# A minibinder at the surface of a Rhodoluna DNA repair protein

The target was the methylated-DNA--protein-cysteine methyltransferase of Rhodoluna, from a family that repairs alkylated DNA. The site joined a loop near the start of its chain to a helix and tail near the end, mixing small nonpolar side chains with charged ones.

Target sequence: MDNFDASISFESPIGPISIYSRNNKVAAVNIGERCAHFGSSKALKDAQRQLLKYLAGKSTKFELDYELQGTEFQKAVWRQIAAIPFGKTMTYSEIAAAVGNPKAVRAVGGAVGANPIPIFIGCHRVLGATGKITGYSGGDGIPTKRALLAIEKIMAKD

Starting binder, 63 residues: MMTKKEKSEEGLKQVFKKMLRYFVKNGLMENKEDVEKFGNELPNEEFKEILMKAWKEVEKEMQ

This is the structural model for those sequences.
């Protein structure tokens, strides 16, 4: 259940972005669609500022509080993804091993795609075994992932 | 009848066009030289070529 207490939307280099909060923490990001603004949004305005700096190539880190809902497996995967530094990558297999379930590569893929706050948690930094891009669930899909990787100077294969 | 590679390049070009329109509108880029500086920071020449194609189309929109 989406129990957001505030939302904001704005133009960005990759199209319109909407950010939602729960308990004054970033809780969801939608790339490509606008939302109505509602509620108090100090945390969301800070998130907007940091996101726009990142997309302009002027920042490599986010200093945000977020509150995510999901299964324990999903949260474990998102925690591993959040730890990938700007400009670095991990494969789906490496994440599966890191969460203690090396055979769960397909399930990791599902969790990566279910990331509720893309960009802030850099799921675009997760690649296939040979550095291949296999999917992206935000924005224009794979093209958006390619653009994010380009901002980070990451080489990825088709 | 586009190949997978052509579809992938077209998609990236369209995202680059969105980015360039945003940068121009917000005073972050003005001309080809600015776009080339951004392109020189991209991971490879293929990305830069796609970016410059995107710029040609955006430049025409502004005329």
């Amino acid at each position: 259940m989406d129990n957001f207490d505030a939302s904001i939307s704005f133009e960005s280099p990759i199209g319109p972005i909407s950010i939602y909060s729960r308990n004054n923490k970033v809780a969801a990001v939608n790339i490509g669609e606008r939302c109505a603004h509602f509620g108090s949004s100090k945390a969301l305005k800070d998130a907007q500022r940091q996101l726009l700096k990142y997309l302009a190539g002027k920042s490599t880190k986010f200093e945000l509080d977020y509150e995510l809902q999901g299964t324990e497996f999903q949260k474990a995967v998102w925690r591993q993804i959040a730890a990938i530094p700007f400009g670095k990558t991990m494969t789906y297999s490496e994440i599966a091993a890191a969460v203690g379930n090396p055979k769960a590569v397909r399930a990791v893929g599902g969790a990566v795609g279910a990331n509720p706050i893309p960009i802030f948690i850099g799921c675009h930094r997760v690649l296939g075994a040979t550095g291949k891009i296999t999917g992206y669930s935000g924005g224009d899909g794979i093209p958006t992932k390619r653009a994010l990787l380009a901002i980070e100077k990451i080489m990825a294969k088709d | 009848m586009m190949t997978k590679k052509e579809k992938s390049e077209e998609g990236l070009k369209q995202v680059f066009k969105k980015m360039l329109r945003y940068f121009v509108k917000n005073g972050l880029m003005e001309n080809k030289e600015d776009v080339e500086k951004f392109g020189n920071e991209l991971p490879n020449e293929e990305f830069k070529e796609i970016l410059m194609k995107a710029w040609k189309e955006v430049e025409k929109e502004m005329q």

All structures were computed, not measured, and each mutation's effect was inferred from a predicted interface score. Every candidate was built on, and compared with, the best design so far, called the template. Mutations always refer to the binder.

## Helix 1 and the loop after helix 2

The first candidate combined L12V and P43F. In binder helix 1, L12 had rested against target R146 and A147, while the loop residue P43 had covered target A150, K153, I154 and M155. Computed binding went down, and the model could not place the binder reliably. A shortened helix contact or an overcrowded loop might have been responsible, but the two could not be separated.

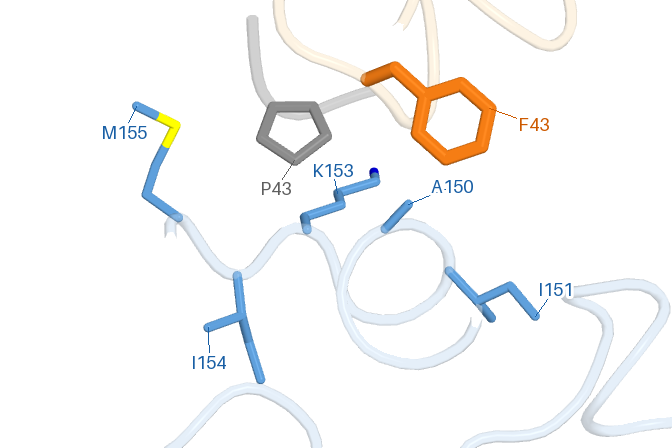
P43F overlaid on the template's pose near target A150, I151, K153, I154 and M155, with the old side chain gray, the new one orange and target residues blue. Only one of the repeated predictions is pictured each time, with dashes for its possible hydrogen bonds; some don't hold up in repeat predictions, and the text doesn't count them.

Next came P43M with N44L, replacing the same proline and an asparagine that had touched target M155. This pair came out far ahead in the prediction and became the template. M43 lay against target A150, and L44 against K153 and M155. Binder F16 also gained target A147 and A150, and binder K18 gained I14, although binder M19 lost I151 and L42 lost A150. A more flexible, more hydrophobic loop may have let the binder settle differently, though neither mutation could be credited alone.

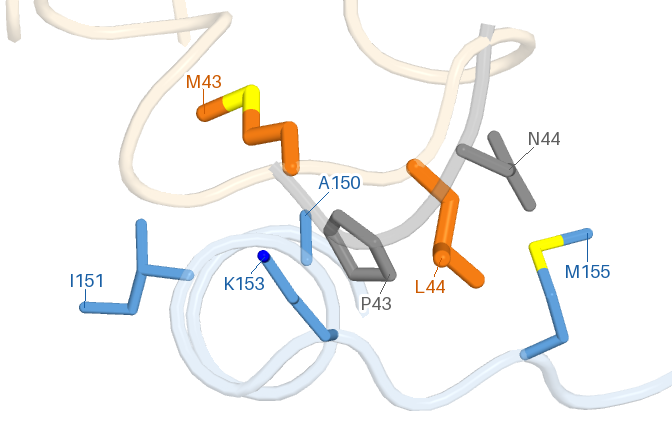
P43M and N44L near target A150, I151, K153 and M155, with the old binder overlaid on the new pose.

E9R reversed the charge of a helix 1 residue with no stable target contact. The score stayed about level, and the template was retained. Arginine found no partner either, which probably explained the indifference, although binder F38 picked up target A56.

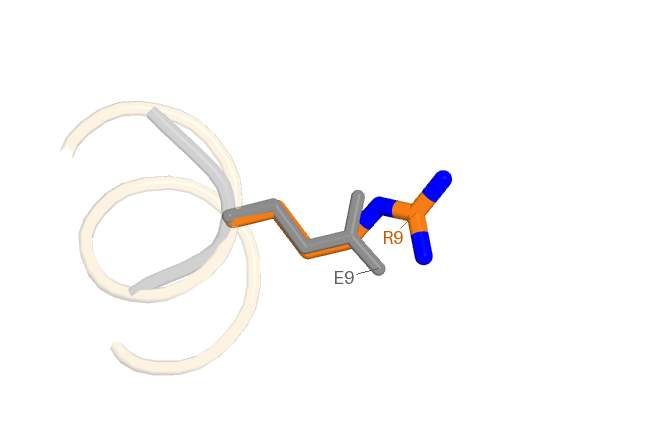
E9R, with no target residue near enough to draw.

## Contacts along the three helices

F23Y added a hydroxyl to a helix 1 ring that had sat against target P13 and A56. The candidate was a poorer predicted binder. Y23 kept P13 and hydrogen-bonded to the backbone of target L55, but lost A56, while binder L42 lost target I151. The new bond apparently did not repay the disturbed nonpolar packing.

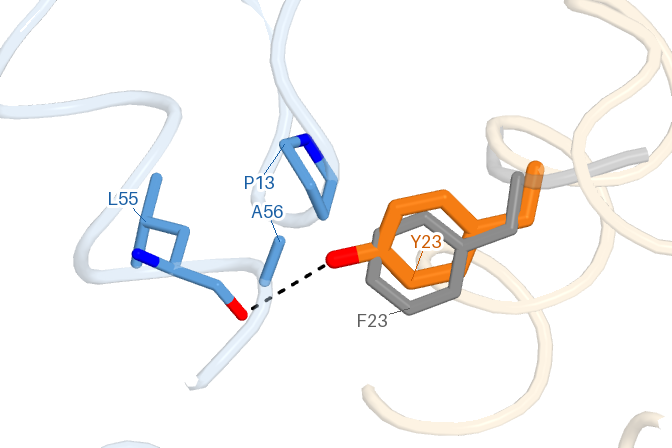
F23Y beside target P13, L55 and A56.

In helix 3, E46V replaced a glutamate that lay against target M155. The predicted effect was negative. Valine still touched M155, so the contacts offered no explanation, though its branched side chain is generally less suited to a helix.

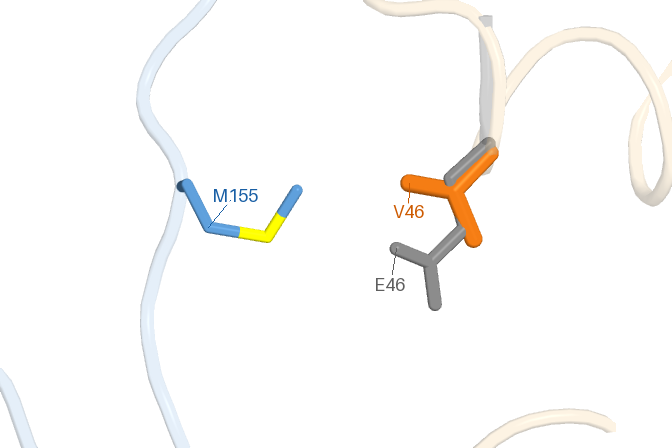
E46V beside target M155.

F38H altered a helix 2 residue that had only grazed target A56 and I151. It proved inferior by the score. Histidine kept just the faint A56 contact, and target I151 exchanged binder L42 for M19. A smaller, more polar ring may have given poorer support to this hydrophobic cluster.

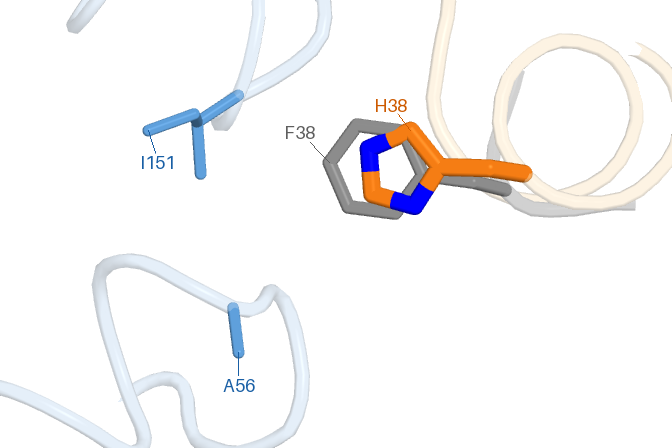
F38H near target A56 and I151.

K5E changed a lysine early in helix 1 that had brushed target D158. Computed binding hardly moved, and the mutation was not kept. Glutamate made no lasting contact, suggesting that the lysine's loose approach to the acid had contributed little.

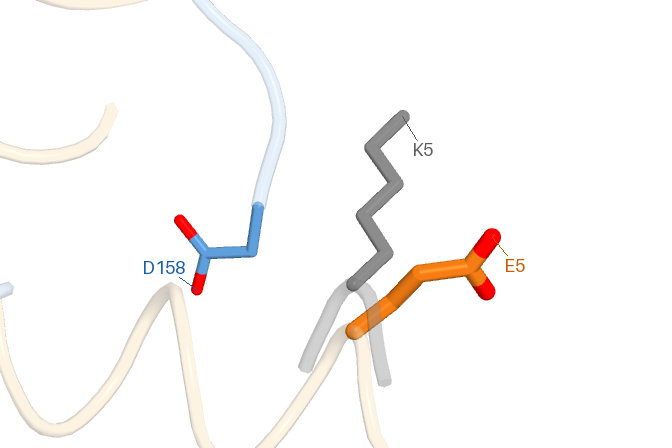
K5E near target D158.

F47D put an acid in place of a helix 3 phenylalanine that had contacted target A150 and M155. Computed binding went up sharply, and this candidate became the template. D47 kept A150, gave up M155 and formed a salt bridge with target R146. Binder F38 also packed against target I151, and binder L42 gained a backbone hydrogen bond with target K153. The position evidently suited a charge partner for the arginine better than a large ring, and the closer fit nearby may have added to the benefit.

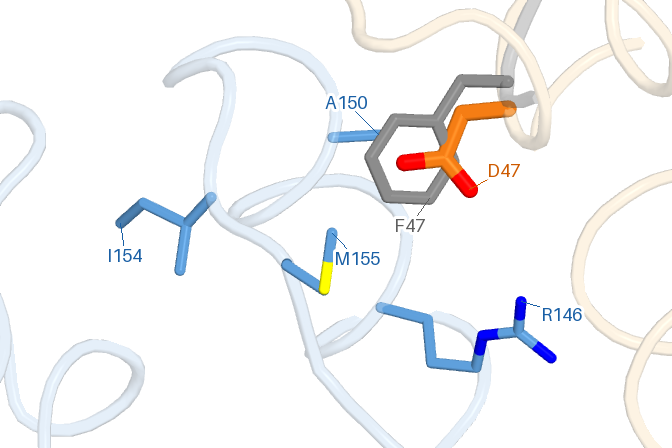
F47D among target R146, A150, I154 and M155.

## The loop and the rim of the interface

L44F enlarged the loop leucine that lay against target K153 and M155. The prediction was essentially unchanged, so leucine stayed. Phenylalanine held both contacts and added target I154. Leucine probably already supplied what this patch rewarded.

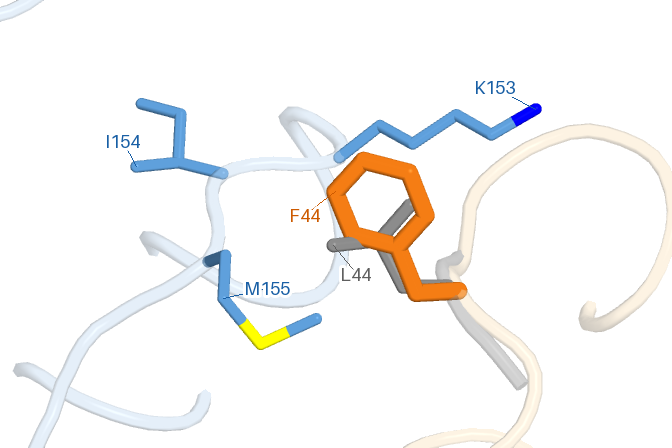
L44F beside target K153, I154 and M155.

I50V trimmed a helix 3 residue in glancing contact with target R146. This candidate finished about even with the template and was set aside. Valine had no persistent target contact, and binder K4 came near the like-charged target K132. Neither difference seemed to matter much.

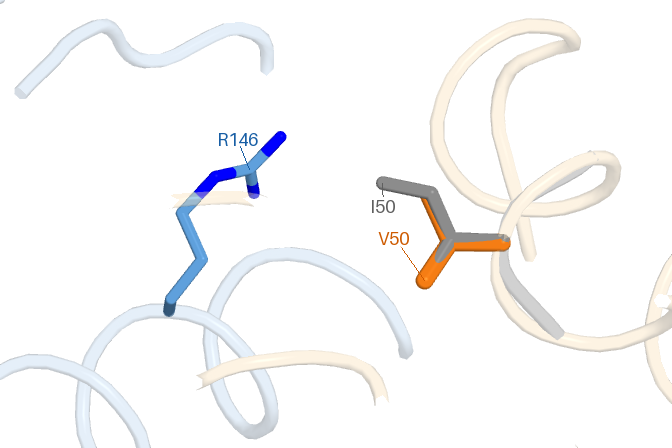
I50V near target R146.

E9R and L44F were then combined. In this template E9 just reached target R146, and L44 still met target K153 and M155. The predicted effect was neutral, leaving the template in place. R9 had no regular partner and F44 again added I154, so two individually neutral mutations showed no sign of cooperating.

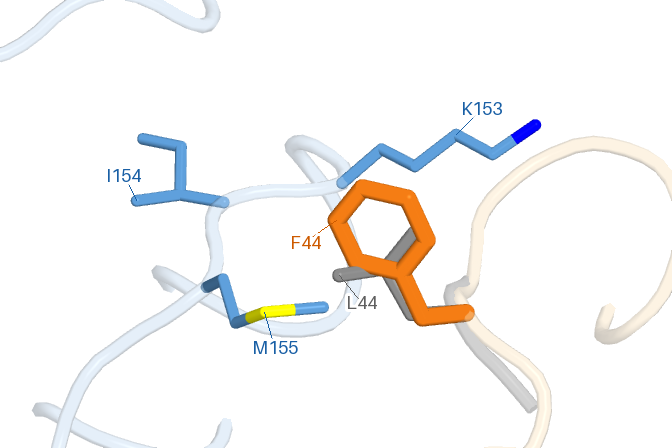
L44F, in the candidate also carrying E9R, beside target K153, I154 and M155.

Another pairing joined E9V to K18R in helix 1. Binder E9 had skimmed target R146, while K18 had touched target I14 and formed a salt bridge with D140. The score showed no real difference, and neither mutation was adopted. V9 made no stable contact, and R18 lay against target P13 and I14 without the salt bridge. That bridge therefore seemed dispensable, at least while a long side chain covered the target loop.

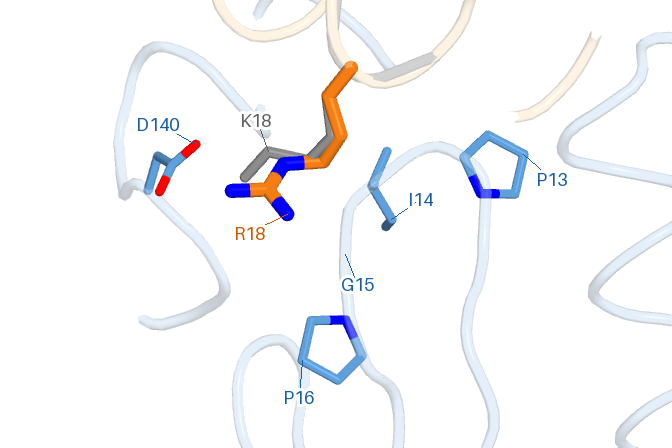
K18R near target P13, I14, G15, P16 and D140.

## The face of helix 1 and its neighbours

L12W was paired with L44N, which restored the original loop asparagine. L12 had contacted target R146 and A147, and L44 target K153 and M155. The candidate came out far behind in the prediction, with no dependable binding pose. Tryptophan may have been too large to fit against the target helix, and asparagine removed nonpolar surface from the binder loop. Their shares of the loss remained unknown.

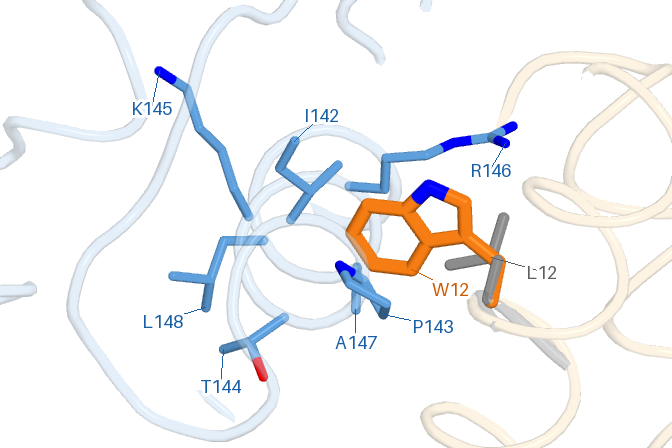
L12W overlaid on the template's pose, beside target residues I142 through L148.

Y22L was tested with L44F. The tyrosine had spread across target E11, S12 and P13, and the leucine across target K153 and M155. This was a much poorer predicted binder. L22 still reached all three partners and F44 added I154, but binder K18 lost target I14. Since L44F alone had been neutral, Y22L was the likelier cause. A broad aromatic face may have covered this stretch, particularly the proline, in a way leucine could not.

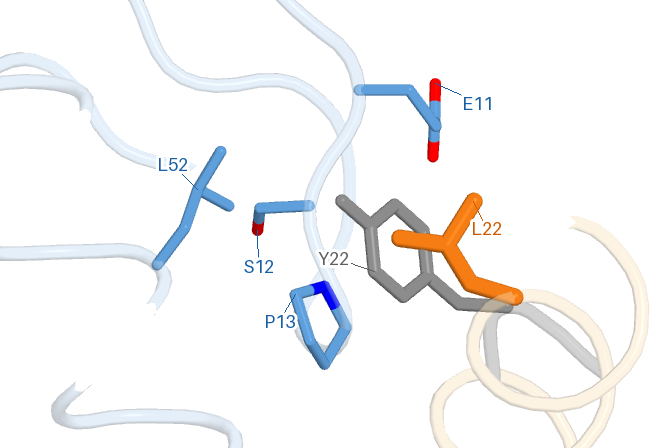
Y22L near target E11, S12, P13 and L52.

S8T and K18A altered two polar contacts of helix 1. S8 had hydrogen-bonded to target R146 and D158, and K18 had met target I14 and paired with D140. Computed binding fell. T8 touched both of serine's partners but made neither hydrogen bond, while A18 lost I14 and D140 and only grazed target P13. Either the missing bonds or the shortened reach could have accounted for the decline.

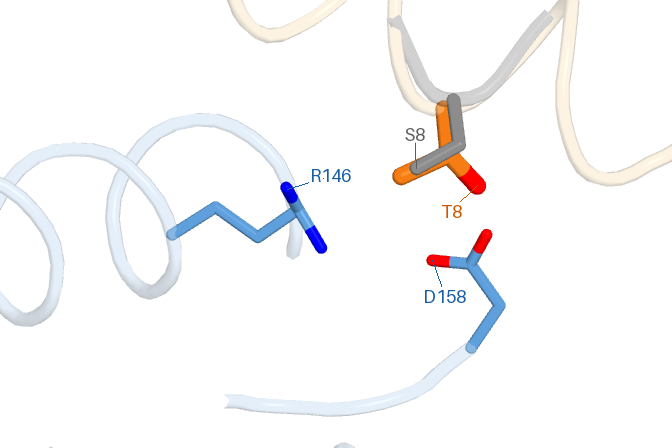
S8T beside target R146 and D158.

F16W came with I50L. Binder F16 had lain over target A147 and A150, and I50 had lightly touched target R146. The pair was inferior by the score. W16 added target I151 and L50 had no consistent contact, while the salt bridge from binder D47 to target R146 disappeared. Losing that bridge plausibly outweighed the extra packing, though either mutation might have displaced it.

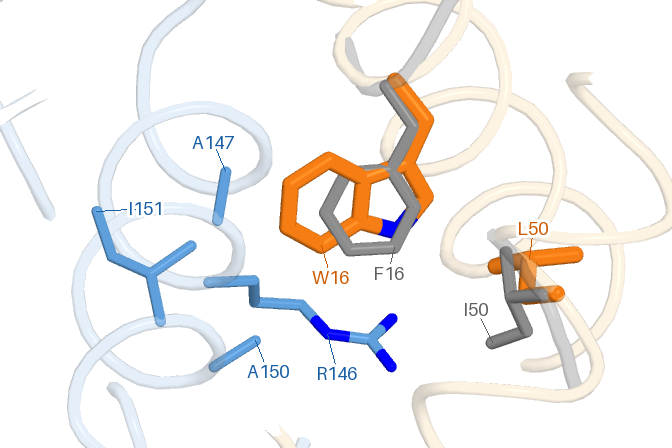
F16W and I50L near target R146, A147, A150 and I151.

In helix 2, E41W replaced a glutamate at the edge of target K153. The predicted effect was negative. Tryptophan made only faint contact with target G57 and K153. It may have given up a weak charge attraction while leaving a large hydrophobic ring mostly exposed.

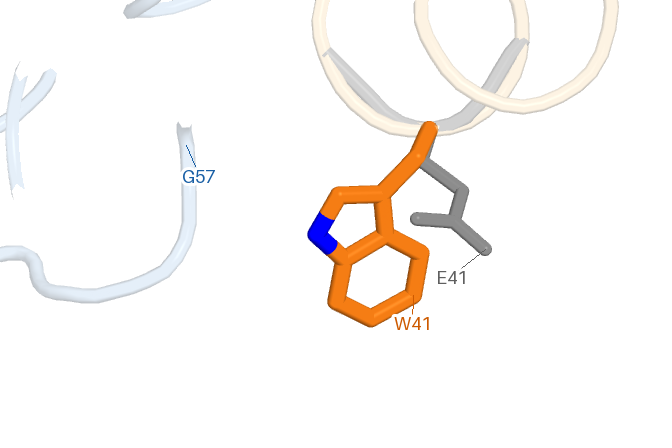
E41W near target G57.

K18R was also tested alone, replacing the lysine that met target I14 and paired with D140. It was neither a better nor a poorer predicted binder, and lysine was retained. This time arginine preserved both interactions, consistent with either long, basic side chain serving here.

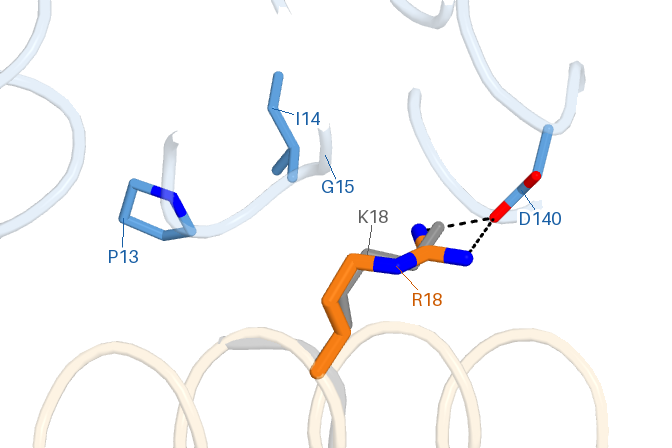
K18R near target P13, I14, G15 and D140.

Y22W enlarged the ring lying across target E11, S12 and P13. Computed binding held about steady, and the template stood. Tryptophan kept those contacts, reached target L52 and hydrogen-bonded to the backbone of target E11. Together with the leucine result, this suggested that an aromatic face mattered more than additional contacts.

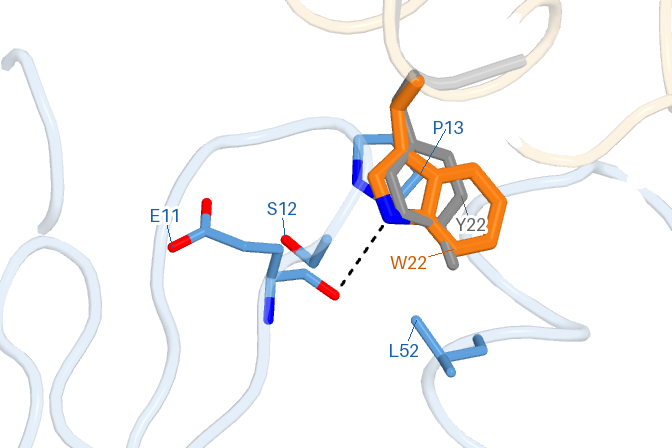
Y22W beside target E11, S12, P13 and L52.

## The interface as a whole

The best design carried P43M, N44L and F47D. It was far superior to the starting binder by the score, and its interface was predicted with confidence.

Final sequence: MMTKKEKSEEGLKQVFKKMLRYFVKNGLMENKEDVEKFGNELMLEEDKEILMKAWKEVEKEMQ

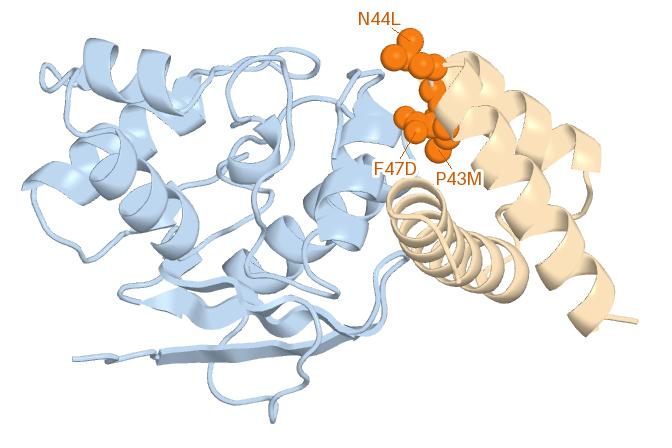
The final complex, with the target pale blue, the binder pale orange and side chains that differ from the start as orange spheres.

The predictions favored a nonpolar face against target A147, A150 and I151, supplied by binder L12, V15, F16, F38, L42 and M43. Binder M19, Y22 and F23 covered target P13, with tyrosine or tryptophan suiting position 22 and phenylalanine preferred to tyrosine at 23. In the binder loop, methionine at 43 worked alongside leucine or phenylalanine at 44, which faced target K153 and M155.

Among polar contacts, the clearest predicted preference was for aspartate at binder position 47, opposite target R146. Serine at 8, bonding to target R146 and D158, and lysine or arginine at 18, beside target I14 and D140, also appeared worth keeping. The substitutions tried at binder positions 5 and 9 made little difference.

The predictions disfavored histidine at 38, tryptophan at 41 and valine at 46. They also cautioned against resizing L12 or enlarging F16, although those mutations were only tested in pairs. Extra contacts alone did not raise computed binding; the model favored side chains whose size and charge matched the target surface opposite them.